Researcher: The target is a peptidoglycan binding-like domain-containing protein from Calditerricola satsumensis. The site mixes greasy helix surfaces with charged side chains and exposed backbone, so an antibody has to cover the former while leaving the polar groups with partners.

The target sequence is: MVIDGPLFGYAGVEYRKLVRGDRGSLVVLVQNRLRAAGYYKGSCHGVFDGATEYAVKRFQRAWGLPVTGLIGWQDYVALGLIE

The starting heavy and light variable domains, numbered sequentially along each chain, are: VH: DVQLQESGPSLVKPSQTLSLTCSVTGDSITLGIWSWIRKFPGNRLEYMGYVNPGGIIYYNPSLKSRISITRDTSKNQYYLDLNSVTTEDTATYYCANLFGGYWGQGTLVTVSA VL: DIVLTQSPATLSVTPGNSVSLSCRASQSVSILLHWYQQKSHESPRLLIKFTNTLMSGIPSRFSGSGSGTDFTLSINSVETEDFGMYFCQQVRYNSWTFGGGTKLEIK

Structure prediction before any mutation:
């Protein structure tokens, strides 16, 4: 995997789009992955705040993904969180 | 316009360290993913590794014991060191920002006694 | 280690005809697969990223499809400028492995 680590939430678990203001365990997983890869410097508190959004954009730009600041299907795949 | 240029020796002796520099103009190496790739005789490509915007380094596991990638953000350069080379390391070496589609022109490095 | 197998090794085609180039991964790479073209004496050029996203400036006659282990690069109505080497690359696993390539040549 480009971003190492097990796939949290297992194959077959339905992912959902994450946007600023969202919270929960999916946000924690995204924050942990972004921090491990050096895009996010904050704590993995499970709130999709401005710092999280900025880190998502930095990740997206580096990977040539659409720079939306949102976590969608392609972003989950690139982060190694789903198939 | 982003441009990448490889520089370094064209001839290296077996057991030595191959050292290359990639000089980048037109963009900051603190933005994006900056890679080393080599092409062997016979048209085989091998991905060697990269540095990401945070300075985190990822290596091809097959090279992990011999490879080092570093960067100097003040010079906007990043570097490849490949230790303990053999004639099998003879290749054209490229620096690239793969997702951006930017490649250097490539530099042939021959490993020969 | 993940292996990408490209077939055929050489594909001869008359300009104007359409072709498909195959890339098969030894294990799933999801959609994390890229296609490159390399013409003689040139650096590789990224054509398609993430299976089917065409890079800016690449003609629309190029397209990509697939998922998991089986991927296809299609060229509709091949032009003389299209002859050269084509490589696939997976970016799911840290090796970021390239395939062995397909040579597209004039028939």
């Amino acid at each position: 995997m480009v971003i190492d680590g097990p796939l949290f939430g297992y194959a077959g678990v339905e992912y959902r789009k994450l946007v600023r203001g969202d919270r929960g365990s999916l946000v924690v997983l995204v924050q942990n992955r972004l921090r491990a890869a050096g895009y996010y410097k904050g704590s993995c508190h499970g709130v999709f705040d401005g710092a999280t959004e900025y880190a998502v954009k930095r990740f997206q730009r580096a990977w040539g993904l659409p720079v939306t600041g949102l976590i969608g299907w392609q972003d989950y795949v690139a982060l190694g969180l789903i198939e | 316009d982003v441009q990448l240029q490889e520089s370094g020796p064209s001839l290296v002796k077996p057991s030595q360290t191959l050292s290359l520099t990639c000089s980048v103009t037109g963009d900051s190496i603190t933005l994006g993913i900056w890679s080393w790739i080599r092409k062997f005789p016979g048209n085989r490509l091998e991905y060697m590794g990269y540095v990401n915007p945070g300075g985190i380094i990822y290596y091809n596991p097959s090279l992990k014991s011999r490879i080092s990638i570093t960067r100097d953000t003040s010079k906007n350069q990043y570097y490849l060191d490949l230790n303990s080379v053999t004639t099998e390391d003879t290749a054209t070496y490229y620096c690239a920002n793969l997702f951006g589609g930017y490649w250097g022109q490539g530099t042939l490095v021959t490993v020969s006694a | 280690d993940i292996v990408l197998t490209q077939s055929p090794a050489t594909l001869s085609v008359t300009p104007g005809n359409s072709v498909s180039l195959s890339c098969r991964a030894s294990q799933s790479v999801s959609i994390l697969l890229h296609w490159y073209q390399q013409k003689s004496h040139e650096s590789p050029r990224l054509l398609i990223k993430f299976t089917n996203t065409l890079m800016s400036g690449i003609p629309s006659r190029f397209s990509g499809s697939g998922s998991g282990t089986d991927f296809t690069l299609s060229i509709n109505s091949v032009e003389t400028e299209d002859f050269g080497m084509y490589f696939c690359q997976q970016v799911r696993y840290n090796s970021w492995t390239f395939g062995g390539g397909t040579k597209l040549e004039i028939k």

Modeller: All structures and binding outcomes here are computed, not measured.

Researcher: Take heavy isoleucine 33 to valine, heavy phenylalanine 99 to valine and light asparagine 94 to glycine. Both heavy residues rest on target Trp63, Ile33 also on Ala62, while Asn94 grazes target Val2 and Asp4.

Modeller: The predicted effect is strongly negative, and no reliable pose emerges. Shrinking two side chains at once may leave the tryptophan poorly covered.

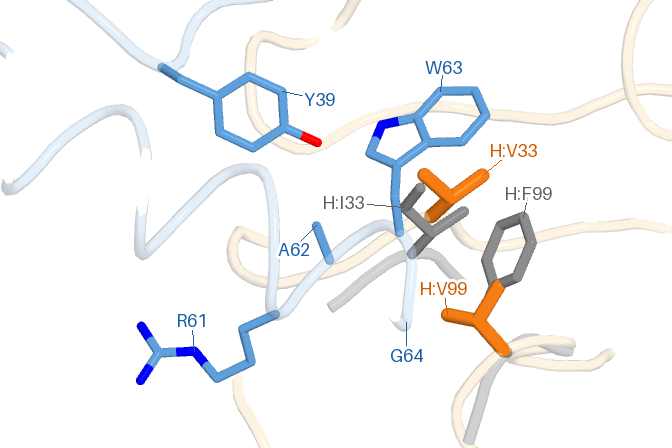
Heavy isoleucine 33 and phenylalanine 99 to valine near target Ala62 and Trp63, with old side chains gray, new ones orange and target residues blue. Throughout, dashed lines are the polar contacts of just the one model drawn; the discussion ignores those that don't recur across predictions.

Researcher: What about heavy glycine 32 to glutamate, light arginine 92 to asparagine and light tryptophan 96 to arginine? The originals respectively brush target Ala62, form a salt bridge with Glu83 and lie against Trp63.

Modeller: The calculation heavily disfavors this and gives no dependable pose. Putting a charge in place of the aromatic ring beside target Trp63 is one plausible cost.

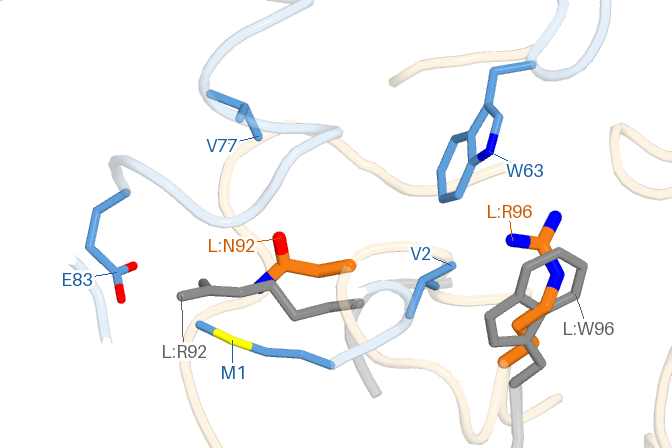
Light arginine 92 to asparagine and tryptophan 96 to arginine, overlaid on the earlier pose near target Trp63 and Glu83.

Researcher: Consider heavy aspartate 27 to lysine and heavy phenylalanine 99 to tyrosine. The aspartate pairs with target Arg61, and the ring meets Trp63.

Modeller: The pair is predicted to diminish binding greatly, leaving the placement uncertain. Lysine would face a like charge, and tyrosine's hydroxyl may lack room or a partner.

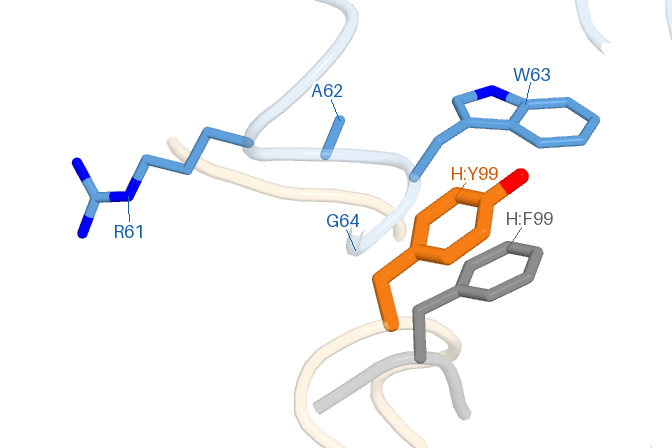
Heavy phenylalanine 99 to tyrosine, overlaid on the earlier pose near target Ala62 and Trp63.

Researcher: And heavy proline 53 to serine, with heavy phenylalanine 99 to valine and light asparagine 94 to glycine? Pro53 nestles against target Tyr39 and Ala62; the others meet Trp63 and skim Val2 and Asp4, respectively.

Modeller: This is strongly disfavored by the calculation, with no trustworthy pose. Serine gives up proline's rigidity and nonpolar surface, but the other two substitutions already appear in a poor variant, so its share is unclear.

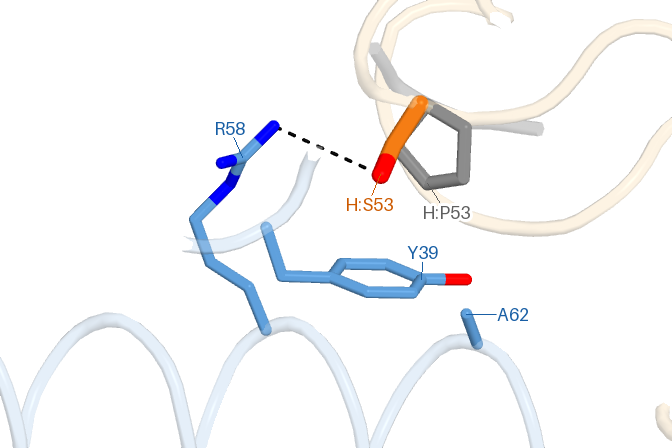
Heavy proline 53 to serine near target Tyr39 and Ala62.

Researcher: How do heavy isoleucine 33 to leucine, heavy tyrosine 50 to arginine and light lysine 49 to glycine fare? Ile33 covers target Ala62 and Trp63, Tyr50 has no steady contact, and Lys49 hydrogen-bonds to the target Gly64 backbone.

Modeller: They are predicted to diminish binding sharply, and the docking is unresolved. Glycine cannot supply lysine's hydrogen bond, and leucine's different branching may fit less well.

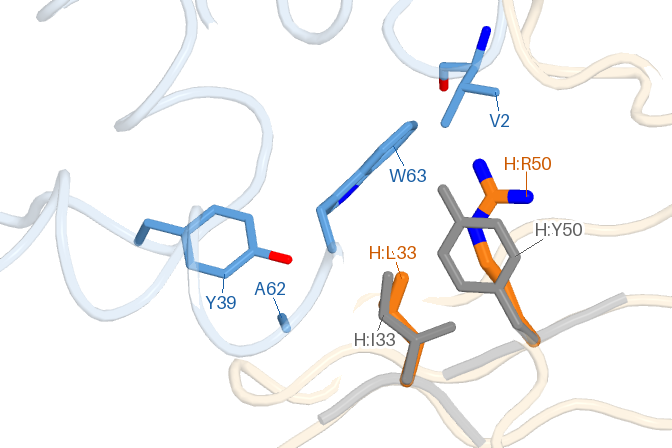
Heavy isoleucine 33 to leucine and tyrosine 50 to arginine, overlaid on the earlier pose near target Ala62 and Trp63.

Researcher: Suppose we change heavy asparagine 52 to glycine and light tyrosine 93 to glycine. Asn52 hydrogen-bonds to the target Ala37 backbone; Tyr93 makes no lasting contact.

Modeller: The predicted effect is very negative, without a credible pose. The asparagine's bonding group is gone, and the glycines may loosen both loops.

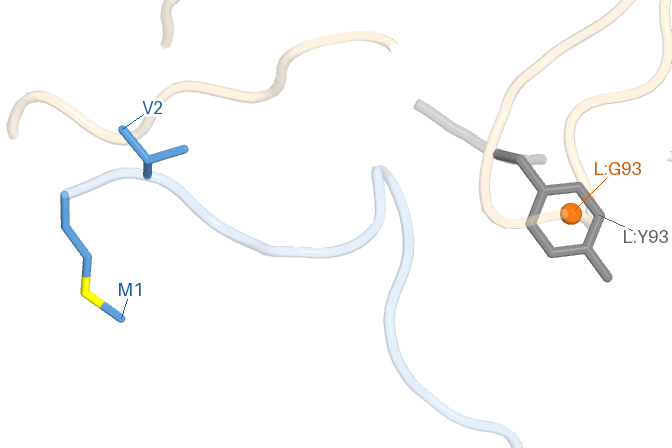
Light tyrosine 93 to glycine near target Met1 and Val2.

Researcher: Take heavy isoleucine 33 to valine, heavy tyrosine 58 to phenylalanine and light serine 30 to alanine. Ile33 touches target Ala62 and Trp63, Tyr58 skims Val2, Ala36 and Ala37, and Ser30 hydrogen-bonds to the Glu83 backbone.

Modeller: The calculation disfavors this, though less severely. Val33 keeps target Ala62 but loses Trp63, Phe58 has no steady contact, and Ala30 merely rests on Glu83. Heavy Asn52 gains contact with target Tyr39, which seemingly does not offset the lost packing and hydrogen bond.

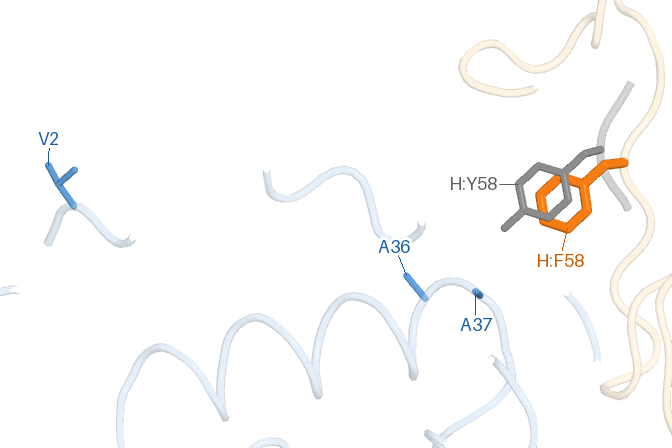
Heavy tyrosine 58 to phenylalanine near target Val2, Ala36 and Ala37.

Researcher: What of heavy proline 53 to tyrosine and light lysine 49 to glutamine? Pro53 sits against target Tyr39 and Ala62, and Lys49 bonds to the Gly64 backbone.

Modeller: The predicted effect is markedly negative and the pose uncertain, so the starting antibody remains the working design. Tyrosine may be too bulky, and glutamine may not reach as lysine does.

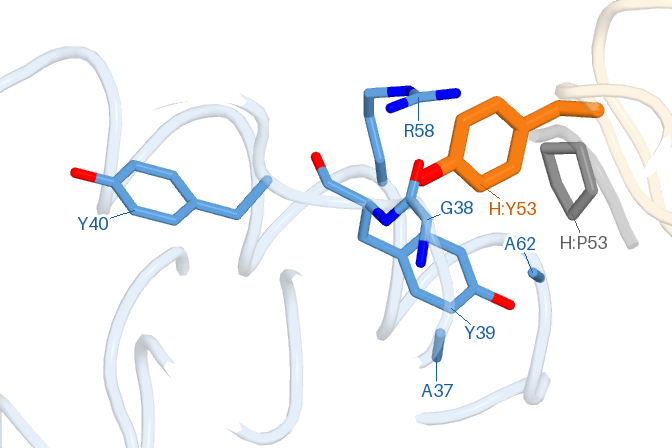
Heavy proline 53 to tyrosine, overlaid on the earlier pose near target Tyr39 and Ala62.

Researcher: Consider heavy tyrosine 58 to phenylalanine, heavy phenylalanine 99 to methionine and light arginine 92 to tyrosine. The originals respectively skim target Val2, Ala36 and Ala37, lie on Trp63, and pair with Glu83.

Modeller: This is predicted to boost binding, and all three enter the working design. Met99 reaches target Ala62 as well as Trp63, perhaps because a flexible chain molds to that surface. Phe58 has no steady contact, and Tyr92 only brushes target Glu83, against which light Ser30 now rests. That salt bridge appears dispensable in this combination.

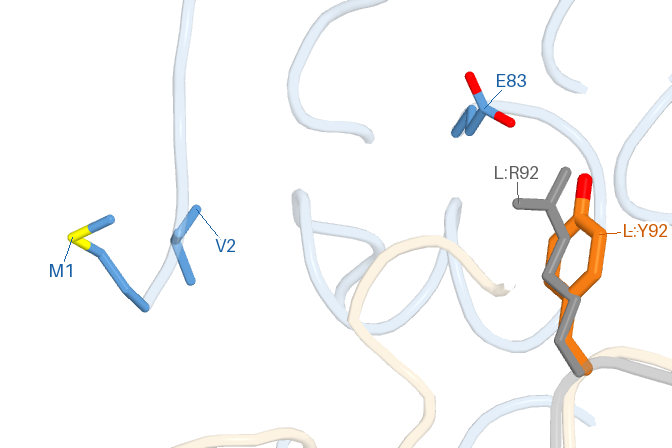
Light arginine 92 to tyrosine near target Val2 and Glu83.

Researcher: How about heavy isoleucine 33 to threonine, light serine 30 to threonine and light leucine 32 to proline? Ile33 contacts target Ala62 and Trp63, Ser30 meets Glu83, and Leu32 lies on Val77.

Modeller: The calculation strongly disfavors them and settles on no clear pose. Threonine 33 brings a hydroxyl to a greasy patch, and proline may distort the light loop.

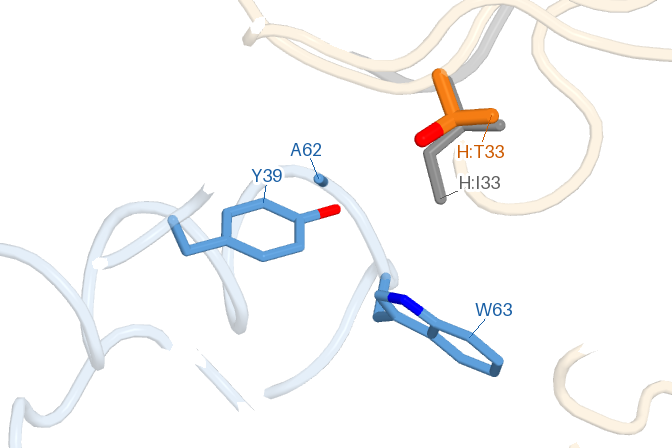
Heavy isoleucine 33 to threonine, overlaid on the earlier pose near target Ala62 and Trp63.

Researcher: And heavy aspartate 27 to serine, heavy glycine 32 to arginine and light phenylalanine 50 to tyrosine? Asp27 pairs with target Arg61, Gly32 grazes Ala62, and Phe50 covers Trp63 and Leu65.

Modeller: Binding is predicted to diminish greatly, with no reliable placement. Serine cannot form the salt bridge, and either enlarged residue could crowd the interface.

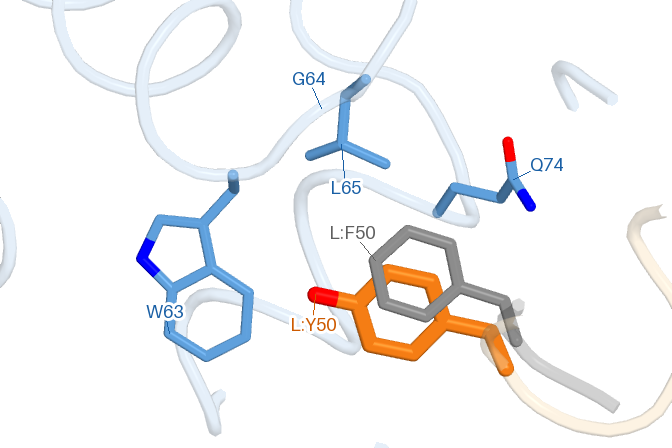
Light phenylalanine 50 to tyrosine, overlaid on the earlier pose near target Trp63 and Leu65.

Researcher: Take heavy aspartate 27 to arginine and light serine 28 to alanine. Asp27 pairs with target Arg61, and Ser28 hydrogen-bonds to Glu83.

Modeller: The predicted effect is strongly negative, and the pose is doubtful. Likely costs are repulsion between the arginines and the missing hydroxyl.

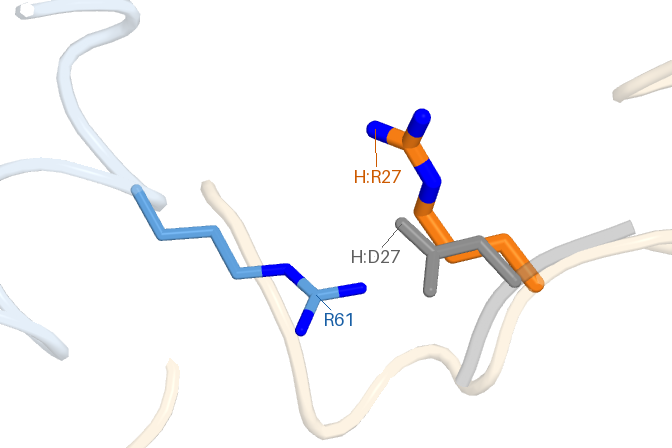
Heavy aspartate 27 to arginine, overlaid on the earlier pose near target Arg61.

Researcher: What about heavy aspartate 27 to tryptophan, light serine 28 to alanine and light serine 30 to arginine? The aspartate pairs with target Arg61, and both serines contact Glu83.

Modeller: This is heavily disfavored by the calculation. Trp27 leans on target Arg61, Ala28 loses contact, and Arg30 lies against Glu83 without a salt bridge. Packing apparently fails to replace the polar bonds.

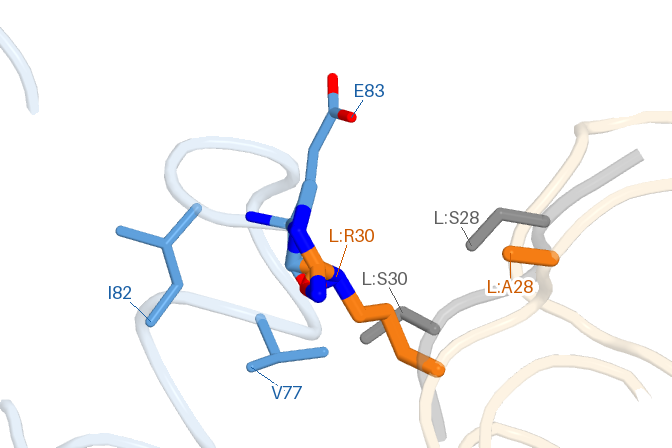
Light serine 30 to arginine and serine 28 to alanine near target Ile82 and Glu83.

Researcher: Suppose we change heavy aspartate 27 to glutamate and heavy proline 53 to leucine. Their present target partners are Arg61 for the aspartate, and Tyr39 and Ala62 for the proline.

Modeller: These are predicted to diminish binding substantially, with no convincing pose. Glutamate keeps the charge, so its extra length or the loss of proline's compact ring may be responsible.

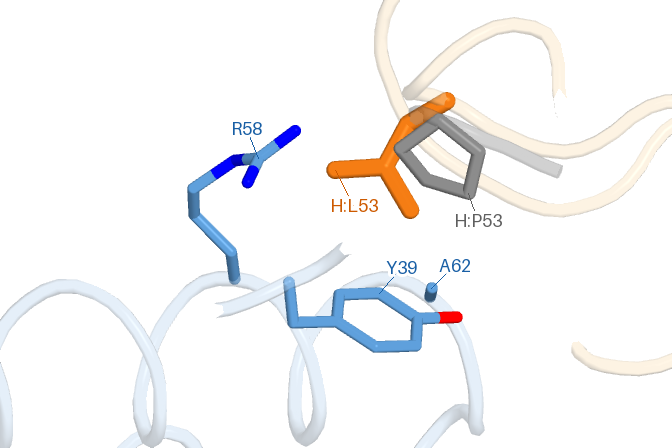
Heavy proline 53 to leucine near target Tyr39 and Ala62.

Researcher: How do heavy glycine 100 to histidine, light isoleucine 31 to tyrosine and light valine 91 to leucine fare? Gly100 has no steady contact, Ile31 grazes target Val77, and Val91 grazes Trp63.

Modeller: The predicted effect is positive, and all three join the working design. His100 hydrogen-bonds to the target Arg61 backbone. Tyr31 spreads over target Trp73, Gln74 and Val77 and bonds to the Gln74 backbone, while Leu91 still only skims Trp63. Heavy Ile56 picks up target Ala37 and light Tyr92 picks up Val77, though light Ser30 leaves Glu83 and light Phe50 leaves Trp63. Filling underused space with hydrogen-bonding rings probably helps.

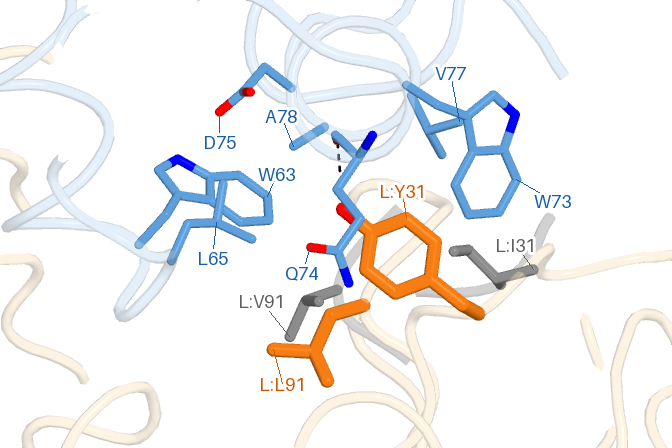
Light isoleucine 31 to tyrosine and valine 91 to leucine near target Trp63, Gln74 and Val77.

Researcher: And light leucine 32 to methionine with light tyrosine 92 to arginine, its original residue? Both currently rest on target Val77.

Modeller: The calculation favors the pair, and both are kept. Met32 spans target Trp63, Val77 and Ala78. Arg92 hydrogen-bonds to the target Ile82 backbone instead of resuming its salt bridge, and heavy Ile56 slips off Ala37. Broader packing and the new bond could each contribute.

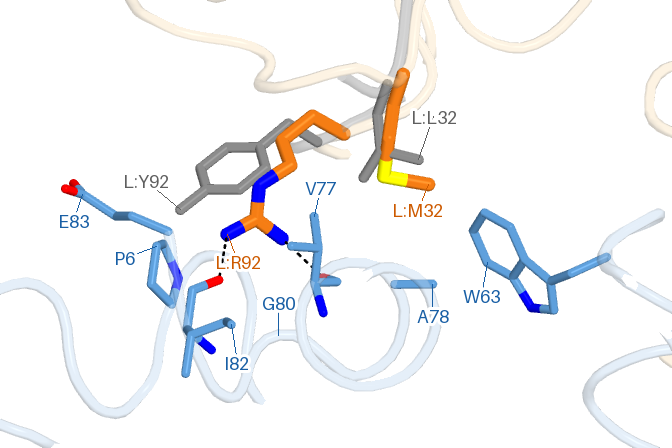
Light tyrosine 92 to arginine and leucine 32 to methionine near target Trp63, Val77, Ala78 and Ile82.

Researcher: Which design comes out best overall?

Modeller: This last one, with a confidently modelled interface and far better predicted binding than the start. It carries heavy Phe58, Met99 and His100, and light Tyr31, Met32 and Leu91.

Its sequence is: VH: DVQLQESGPSLVKPSQTLSLTCSVTGDSITLGIWSWIRKFPGNRLEYMGYVNPGGIIFYNPSLKSRISITRDTSKNQYYLDLNSVTTEDTATYYCANLMHGYWGQGTLVTVSA VL: DIVLTQSPATLSVTPGNSVSLSCRASQSVSYMLHWYQQKSHESPRLLIKFTNTLMSGIPSRFSGSGSGTDFTLSINSVETEDFGMYFCQQLRYNSWTFGGGTKLEIK

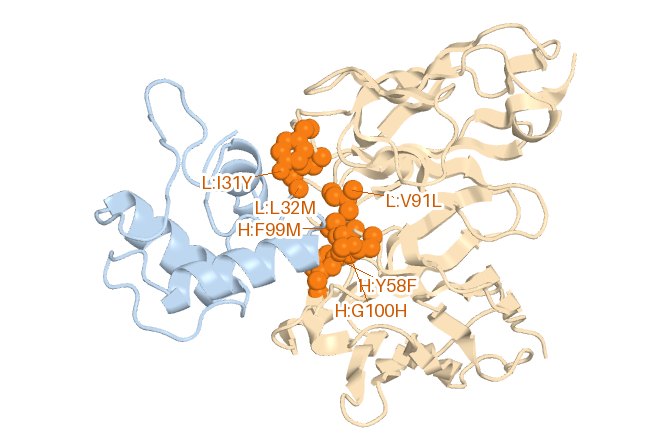
The final complex, with the target pale blue, the antibody pale orange and side chains differing from the start as orange spheres.

Researcher: What does this target want from a binder?

Modeller: The predictions favor nonpolar cover for target Ala62, Trp63, Leu65 and Val77, supplied by heavy Ile33 and Met99 and light Tyr31, Met32, Phe50 and Trp96, with compact heavy Pro53 against target Tyr39. Around that core they favor hydrogen bonds to the target backbone: heavy Asn52 to Ala37, heavy His100 to Arg61, light Lys49 to Gly64, light Tyr31 to Gln74 and light Arg92 to Ile82.

They disfavor variants that shrink the side chains around target Trp63 or make them polar, and those that replace heavy Gly32, Ile33 or Pro53 or light Lys49. Every variant replacing heavy Asp27 is also disfavored, although its salt bridge is not among the final contacts. Since substitutions always come in groups, these preferences are inferred from combinations and are not established for any single position.